# Two strands and a helix against a dioxygenase domain

## How the starting design sits

The target is the N-terminal domain of a non-haem dioxygenase from Gammaproteobacteria; the sequence may be only one domain of the protein. The binder is a minibinder of 66 residues. Every structure here is a computed model, and whether each mutation strengthens, weakens or preserves binding was also judged by computation, not measured.

Target sequence: MPAPIPIIDLADHEEQILPTLERALCDIGFVLVTGHDVPAELVRNLRQHLNDYFDRPLSEKMAERITPDNYRGYIPLGFFSPNTEGVKPDQYEGYKLHAEVAADDPLCTACDLYGPNRWPDEPAGLRETTEAFWQACEATGQRLLGLIAQI

Starting binder sequence: MDSLTLYRVVNDEELSENSLIERAFKLQRRFVEEDGVDDDEKDKYFLVPAVPVGGFSLKIYIFLLY

Backbone model:
């Protein structure tokens, strides 16, 4: 029977966290994290908005598909592993976002990789929820990076 | 965080072991099914992979439980 995935609680002191974190990352390559300050309601709302978006017709999602000149938008099934000669297609779809850079910003003139995100029109509230989740994850990300650096 | 990518599994019966994204989905499914986490509790957990720390990539991946 495979061992359970180790869990760390970020509210604990680091001396309680670090041994479990090191074991999890070295043995399984993943750890479950709780005690983060991301509100559960925000997570639920994000999941619901994402499911609503991904349930939209493929043709509508493809109209917002990721492009070489923007690198933002819908990632269809198989985008990273095309179904050709012996390659099994990826079984996920996605949506890629970057830090927002306005279209008139000089960075957009200097480099095609900068620019505004393509935010889907539906479902309503997707942008707001996604941005709130993104912001809420900042402290958790910084805490995790600090802990990993001590291993 | 410079970027955020939001993923959803299309066919969880075809997931591979060679993709970080697909391995993460397999592990979260195992956690939910085997440990009996209810809907209210799954939103309290993130799944975080080991990532290489190097000069080109210093990032944290956070996976919401599916």
């Amino acid at each position: 029977m495979p061992a359970p995935i180790p869990i760390i609680d970020l509210a604990d002191h680091e001396e309680q966290i670090l041994p479990t974190l090191e074991r999890a990352l070295c043995d399984i390559g993943f750890v479950l994290v709780t005690g983060h300050d991301v509100p559960a309601e925000l997570v639920r709302n994000l999941r619901q908005h994402l499911n609503d978006y991904f349930d939209r017709p493929l043709s509508e999602k493809m109209a917002e598909r990721i492009t070489p000149d923007n690198y933002r938008g819908y990632i269809p099934l198989g985008f990273f592993s095309p179904n050709t000669e012996g390659v099994k297609p990826d079984q996920y779809e996605g949506y890629k976002l970057h830090a927002e850079v306005a279209a008139d910003d000089p960075l957009c003139t200097a480099c095609d990789l900068y620019g505004p995100n393509r935010w889907p029109d539906e479902p309503a509230g997707l942008r707001e929820t996604t941005e709130a989740f993104w912001q809420a994850c900042e402290a958790t990300g910084q805490r995790l990076l600090g802990l990993i650096a001590q291993i | 965080m410079d970027s955020l990518t939001l993923y959803r599994v299309v066919n969880d019966e075809e997931l591979s072991e060679n993709s970080l994204i697909e391995r993460a989905f397999k592990l979260q499914r195992r956690f939910v099914e085997e440990d009996g986490v209810d809907d209210d509790e799954k939103d309290k957990y993130f799944l975080v992979p080991a990532v290489p720390v190097g000069g080109f990539s210093l990032k944290i991946y956070i996976f919401l439980l599916y």

How does this small protein hold on? Its first strand runs beside the target's Tyr92–Ala99 stretch, with backbone hydrogen bonds from the binder's Leu4, Leu6 and Arg8 to the target's Leu97, Tyr95 and Glu93. Its second strand does the same along another target strand, where the binder's Phe46 and Val48 pair with the target's Val33 and Val31. Between them, the binder's first helix lays Leu20, Ala24 and Leu27 over the target's Phe30.

Charge frames this greasy middle. The binder's Arg8 forms salt bridges with the target's Asp55 and Glu93, and the binder's Asp43 does so with the target's Arg44 and Arg47. This design is the first current lead.

## The first strand and the first helix

What happens when L4R, in the first strand, is joined by R30P, in the first helix? The L4R/R30P variant is predicted to bind more weakly, so the current lead stays. The binder's Arg4 still lies against the target's Trp134 and keeps its backbone bond with Leu97. Pro30, however, loses the contact with the target's Pro2 and the side-chain hydrogen bond to the backbone of Ala3. That loss may contribute, since proline cannot replace arginine's polar reach, but the pair is not separated.

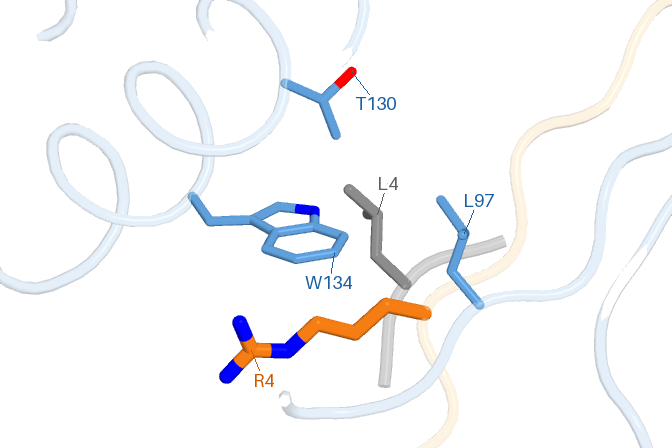
Close-up of L4R, with the old side chain in gray, the new one in orange and the target's Leu97, Thr130 and Trp134 in blue. Each close-up shows one of several predicted models, with close polar atoms joined by dashes; the text follows the consensus of the predictions, so the two can differ.

Can the helix take three small substitutions at once, I21V/E22N/A24S? Predicted binding is greatly reduced, and the current lead is kept. Before the change, the binder's Ile21 touches the target's Tyr92, Glu22 reaches the backbone of Gln91, and Ala24 rests on Phe30. Afterwards the model settles on no trustworthy placement, so the new contacts cannot be read. Serine's added polarity beside Phe30 may be unwelcome, though any of the three could matter.

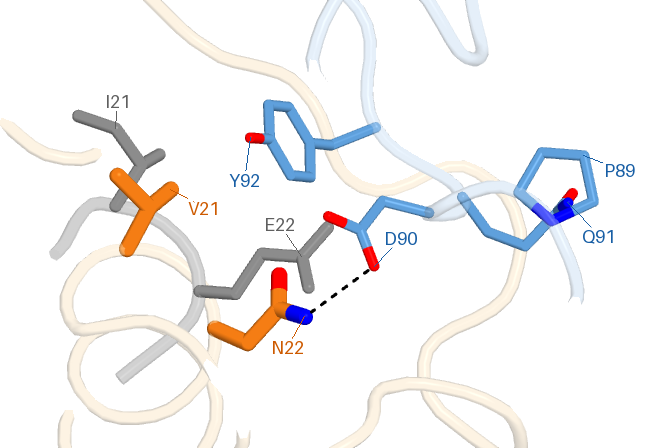
Close-up of E22N and I21V, with the target's Pro89, Asp90, Gln91 and Tyr92.

## The second strand and its surroundings

Does the second strand need an aromatic ring at its start, or will F46L do? Predicted binding is about unchanged, and the current lead stays as it was. The binder's Leu46 retains the backbone bond with the target's Val33 and the contact with His36, but gives up Val38, Val43 and Phe133. Elsewhere, the binder's Val48 now meets the target's Leu144 and Ile62 meets Cys137. Leucine is smaller but still hydrophobic, which may be why the exchange roughly balances.

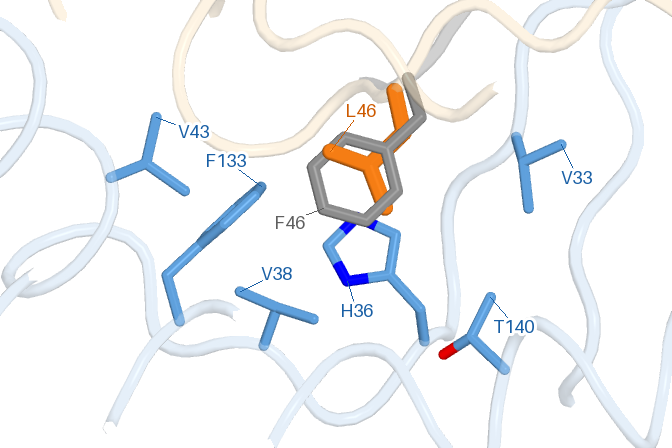
Close-up of F46L, with the target's Val33, His36, Val38, Val43, Phe133 and Thr140.

If more contact is better, should L6Y/F46Y/A50L, spread over both strands, be an easy gain? This variant is predicted to bind more weakly, and is set aside. Yet the binder's Tyr6 gains a hydrogen bond to the target's Thr130 and touches Leu46, Leu50 and Phe54. The binder's Leu50 spreads from Leu21 to Ile148 on the target, where Ala50 had met only Leu25 and Gly29. Tyr46 trades the target's Val43 and Phe133 for Cys137. The contact list does not explain the result; the added bulk may cost more than it returns.

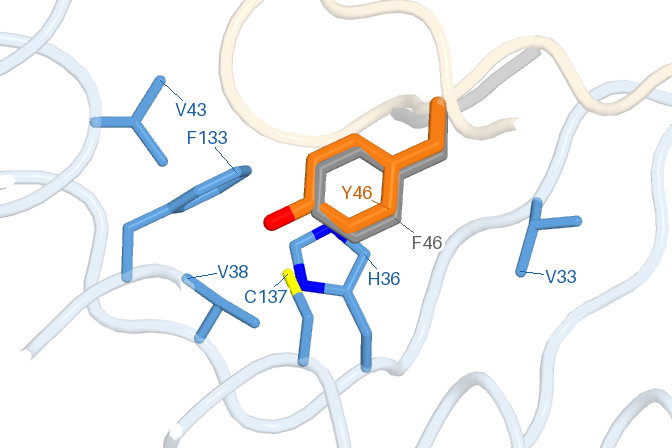
Close-up of F46Y, with the target's Val33, His36, Val38, Val43, Phe133 and Cys137.

How much rests on the binder's Asp43, in the second helix, and on Tyr7, in the first strand? Try Y7D/D43A. Predicted binding is about unchanged, so the current lead stands. The binder's Ala43 loses both salt bridges, to the target's Arg44 and Arg47, but still lies against Ala40 and Val43, and its backbone now bonds to His36. Asp7 keeps only loose proximity to the target's Tyr92. Perhaps neither side chain contributes much, or perhaps two effects cancel.

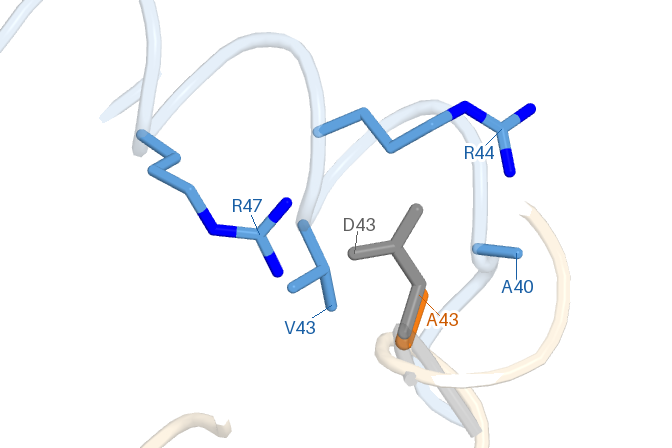
Close-up of D43A, with the target's Ala40, Val43, Arg44 and Arg47.

Proline is often a poor guest in a strand, so what does V9P do at the end of the first one? The variant is predicted to bind more tightly, and it becomes the current lead. Residue 9 itself hardly changes: valine and proline alike only brush the target's Gln91 and Tyr92. Farther off, the binder's Leu15 now touches Gln91, Tyr66 touches Arg47, and Leu64 moves from Val43 and Phe133 to Leu46 of the target. Val9 had no backbone bond to the target to lose, and proline's stiffness may help hold this end in shape.

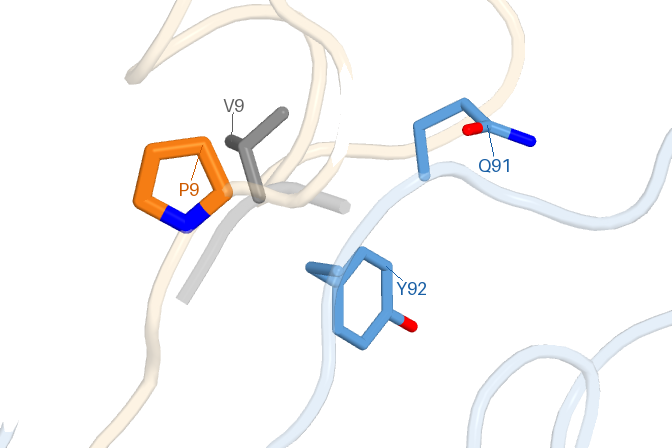
Close-up of V9P, with the target's Gln91 and Tyr92.

Would the second strand accept the same residue, as V48P? Predicted binding is greatly reduced, and the current lead, with Pro9, is retained. Here the binder's Val48 shares a backbone hydrogen bond with the target's Val31 and touches Val33 and Leu144. With proline, the model offers no reliable placement. Proline's backbone is poorly suited to strand pairing, which probably accounts for much of the difference from position 9.

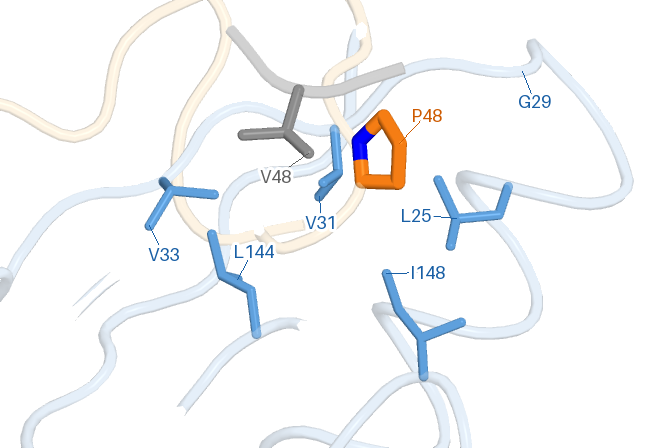
Close-up of V48P, with the variant laid onto the earlier design's pose and the target's Leu25, Gly29, Val31, Val33, Leu144 and Ile148.

What if leucine returns at position 46 with a neighbour changed too, as F46L/P49A? The variant is predicted to bind more tightly, and both mutations join Pro9 in the current lead. The binder's Leu46 now keeps the target's Val33, His36, Val38 and Phe133, losing only Val43, while Ala49 still touches Phe30 as Pro49 did. The binder's Leu6 gains contacts with Leu97 and Thr130, and Asn11 gains a hydrogen bond to Gln91. On the other side of the ledger, Ala50 drops its backbone bond with Gly29. Since F46L alone was neutral in the starting design, P49A may matter, but it is never tested alone.

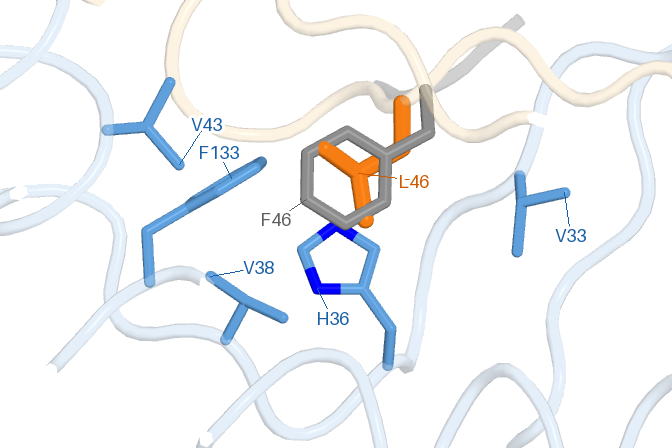
Close-up of F46L, with the target's Val33, His36, Val38, Val43 and Phe133.

## The third strand and the anchors of the first

What does a positive charge do in the third strand, as S57K? Predicted binding is about unchanged, and the current lead stays. Neither the binder's Ser57 nor Lys57 has a lasting contact with the target, so a neutral result is unsurprising.

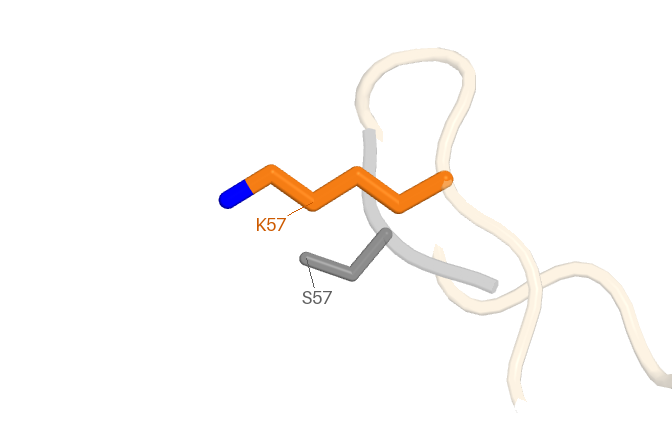
Close-up of S57K, where no target residue is close enough to be drawn.

Does adding a polar swap in the second strand, to give V53S/S57K, alter that? Again predicted binding is about the same, and the lead is not replaced. The binder's residue 53 also stays clear of the target, whether valine or serine, so the interface has little to register.

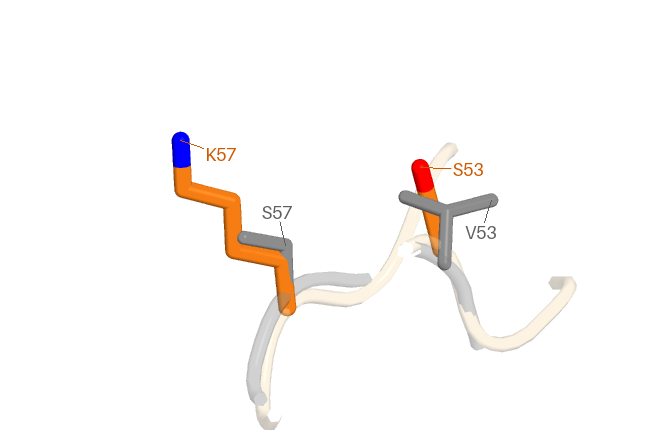
Close-up of V53S and S57K, where no target residue is close enough to be drawn.

How does the centre of the first strand respond to charge, in L6R/I21L/L65Y? This variant is predicted to bind much more weakly, and the current lead remains. The whole binder shifts. Its Leu6 had met the target's Leu50, Leu97 and Thr130 and paired with Tyr95; Arg6 holds none of these. The binder's Leu21 loses Tyr92, while Tyr65 keeps its backbone bond to Arg47. A charged side chain probably suits the patch around Leu50 and Leu97 badly, though I21L may also contribute.

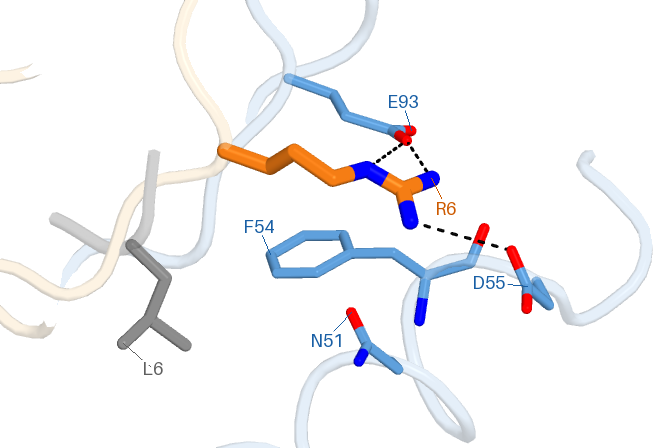
Close-up of L6R, with the old binder laid onto the new pose and the target's Asn51, Phe54, Asp55 and Glu93.

And if the first strand's own charge is reversed, in M1A/R8D/I21V? Predicted binding is greatly reduced, and the variant is not carried forward. The binder's Arg8 had salt bridges with the target's Asp55 and Glu93 and hydrogen bonds to Asn51 and the backbone of Phe54. Asp8 keeps only the touch on Phe54 and the backbone pairing with Glu93, whose negative charge it now faces. That clash of charge is a likely cause, but the binder's Val21 also loses Tyr92, and Ala1 merely nears Trp134.

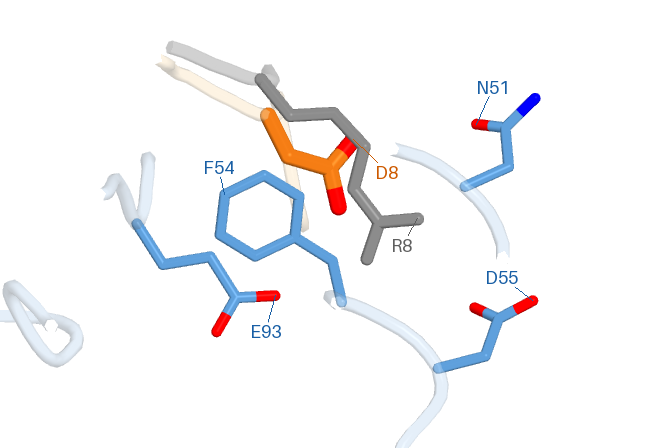
Close-up of R8D, with the target's Asn51, Phe54, Asp55 and Glu93.

## The second helix and the end of the chain

Can the turn from second helix to second strand be rebuilt with K44P/L47S? The variant is predicted to bind much more weakly, leaving the current lead in place. The binder's Lys44 had a backbone hydrogen bond to the target's His36, and Leu47 lay on Phe30 and Leu32. No dependable placement remains to show what replaces them. Serine is a poor match for those hydrophobic partners, but proline at 44 could be equally to blame.

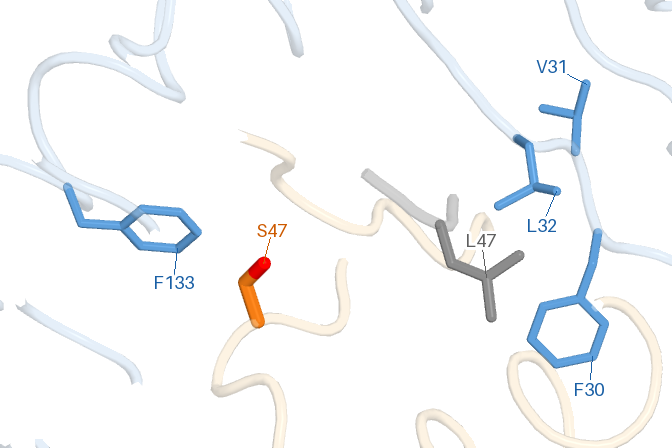
Close-up of L47S, with the variant laid onto the earlier design's pose and the target's Phe30, Val31, Leu32 and Phe133.

The binder's Glu22 sits near the target's Asp90, negative beside negative; does E22K/E34R/A50G put that to use? Predicted binding is reduced, and the lead is unchanged. Lys22 does form a salt bridge with Asp90, but the hydrogen bond to the backbone of Gln91 is gone. Arg34 only approaches the target's Met1 and Pro2. Gly50 regains the backbone bond with Gly29 but, having no side chain, loses Leu25. Any of these trades could weigh on the result.

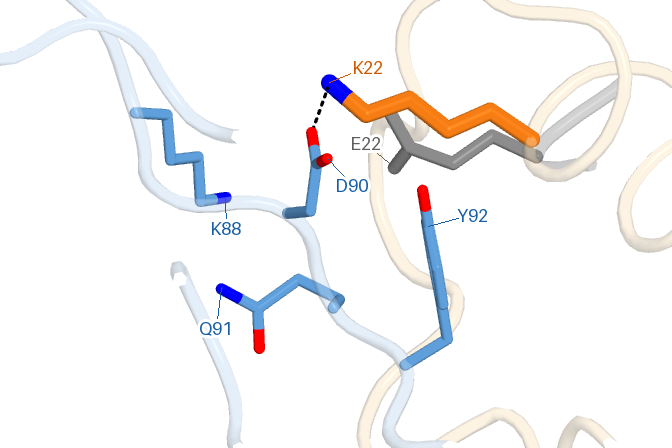
Close-up of E22K, with the target's Lys88, Asp90, Gln91 and Tyr92.

Position 43 deserves a test by itself: what does D43S do? Predicted binding is about unchanged, and the lead keeps its aspartate. The binder's Ser43 gives up the salt bridges to the target's Arg44 and Arg47 but gains a hydrogen bond to Arg47 and still touches Ala40. A small polar group seems able to stand in for the charge.

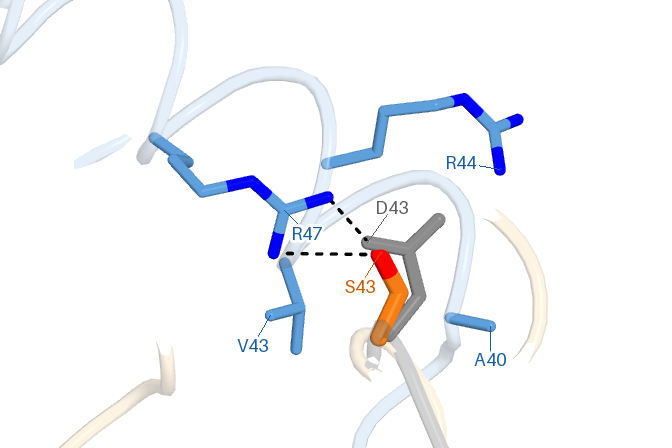
Close-up of D43S, with the target's Ala40, Val43, Arg44 and Arg47.

Does the last residue matter, if Y66V trims it? The variant is predicted to bind more weakly, so Tyr66 stays. It had lain against the target's Arg47 and Asn51; Val66 only comes near Arg47. The binder's Arg8 also loses its hydrogen bond to Asn51. Valine is probably too small to cover what the tyrosine ring covers.

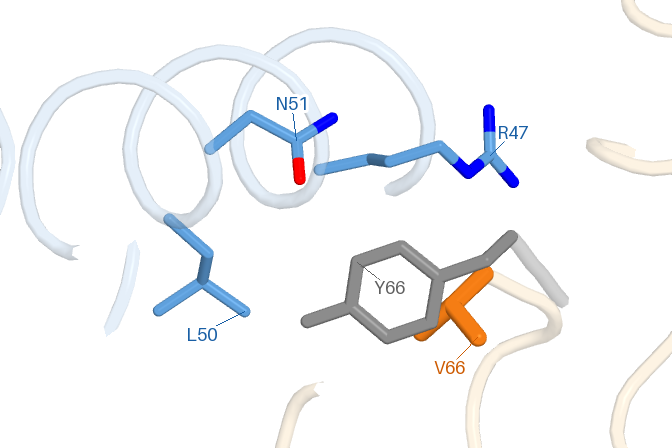
Close-up of Y66V, with the target's Arg47, Leu50 and Asn51.

What comes of D35N/K44H/S57K, three mutations that mostly avoid the target? The variant is predicted to bind more tightly, and all three enter the current lead. Positions 35 and 57 have no lasting target contact before or after, and the binder's His44 keeps the backbone bond to His36. The binder's Lys42 no longer sits close to the like-charged Arg47. The contacts offer little explanation. S57K alone was neutral in this same lead, so D35N, K44H or the combination may be responsible.

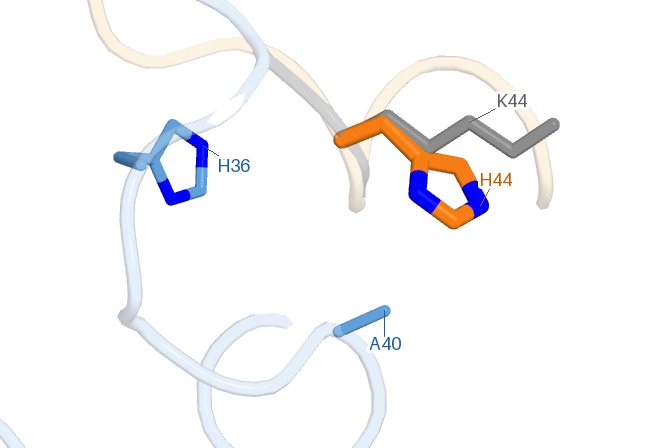
Close-up of K44H, with the target's His36 and Ala40.

The last current lead is the overall best: V9P/D35N/K44H/F46L/P49A/S57K relative to the start, and it is predicted to bind far more tightly than the starting design.

Final binder sequence: MDSLTLYRPVNDEELSENSLIERAFKLQRRFVEENGVDDDEKDHYLLVAAVPVGGFKLKIYIFLLY

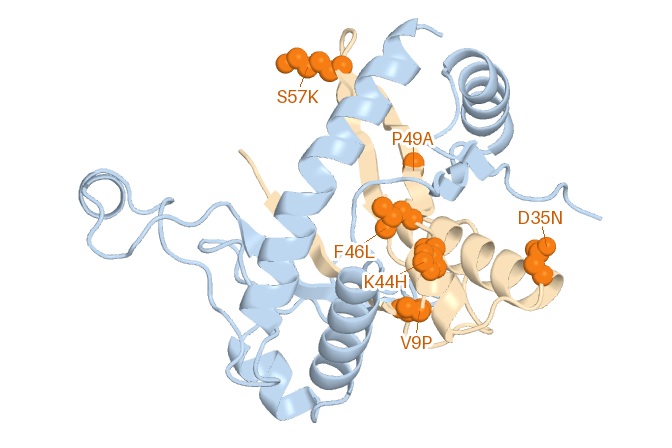
The whole final complex, with the target in pale blue, the binder in pale orange and the side chains that differ from the start as orange spheres.

## What this target wants from a binder

The predictions favor two strands that keep their backbone pairing, one beside the target's Tyr92–Ala99 and one beside Gly29–Val33. The clearest warning is V48P, a single mutation with a large predicted loss. Proline is favored at position 9, where no such bond is at stake.

Between the strands, the target's Phe30, Leu32, Leu50 and Leu97 call for hydrophobic partners. The predictions favor keeping leucine at binder positions 6 and 47; the polar or charged replacements there did badly, though always in company. At 46, leucine serves at least as well as phenylalanine. At 50, alanine is the safest choice so far, since larger leucine and smaller glycine both appeared in weaker variants. Ile21 also looks worth keeping, with the same doubt about its companions.

Charge matters most plausibly at position 8, where arginine faces the target's Asp55 and Glu93 and a negative side chain is best avoided. Asp43 appears replaceable by serine despite its salt bridges. At the chain's end, tyrosine is favored over valine against Arg47 and Asn51.

Finally, a longer contact list is no guarantee: one variant gained many contacts and still was predicted to bind more weakly. Positions away from the target, such as 53 and 57, tolerate change, and may be useful places to adjust other properties.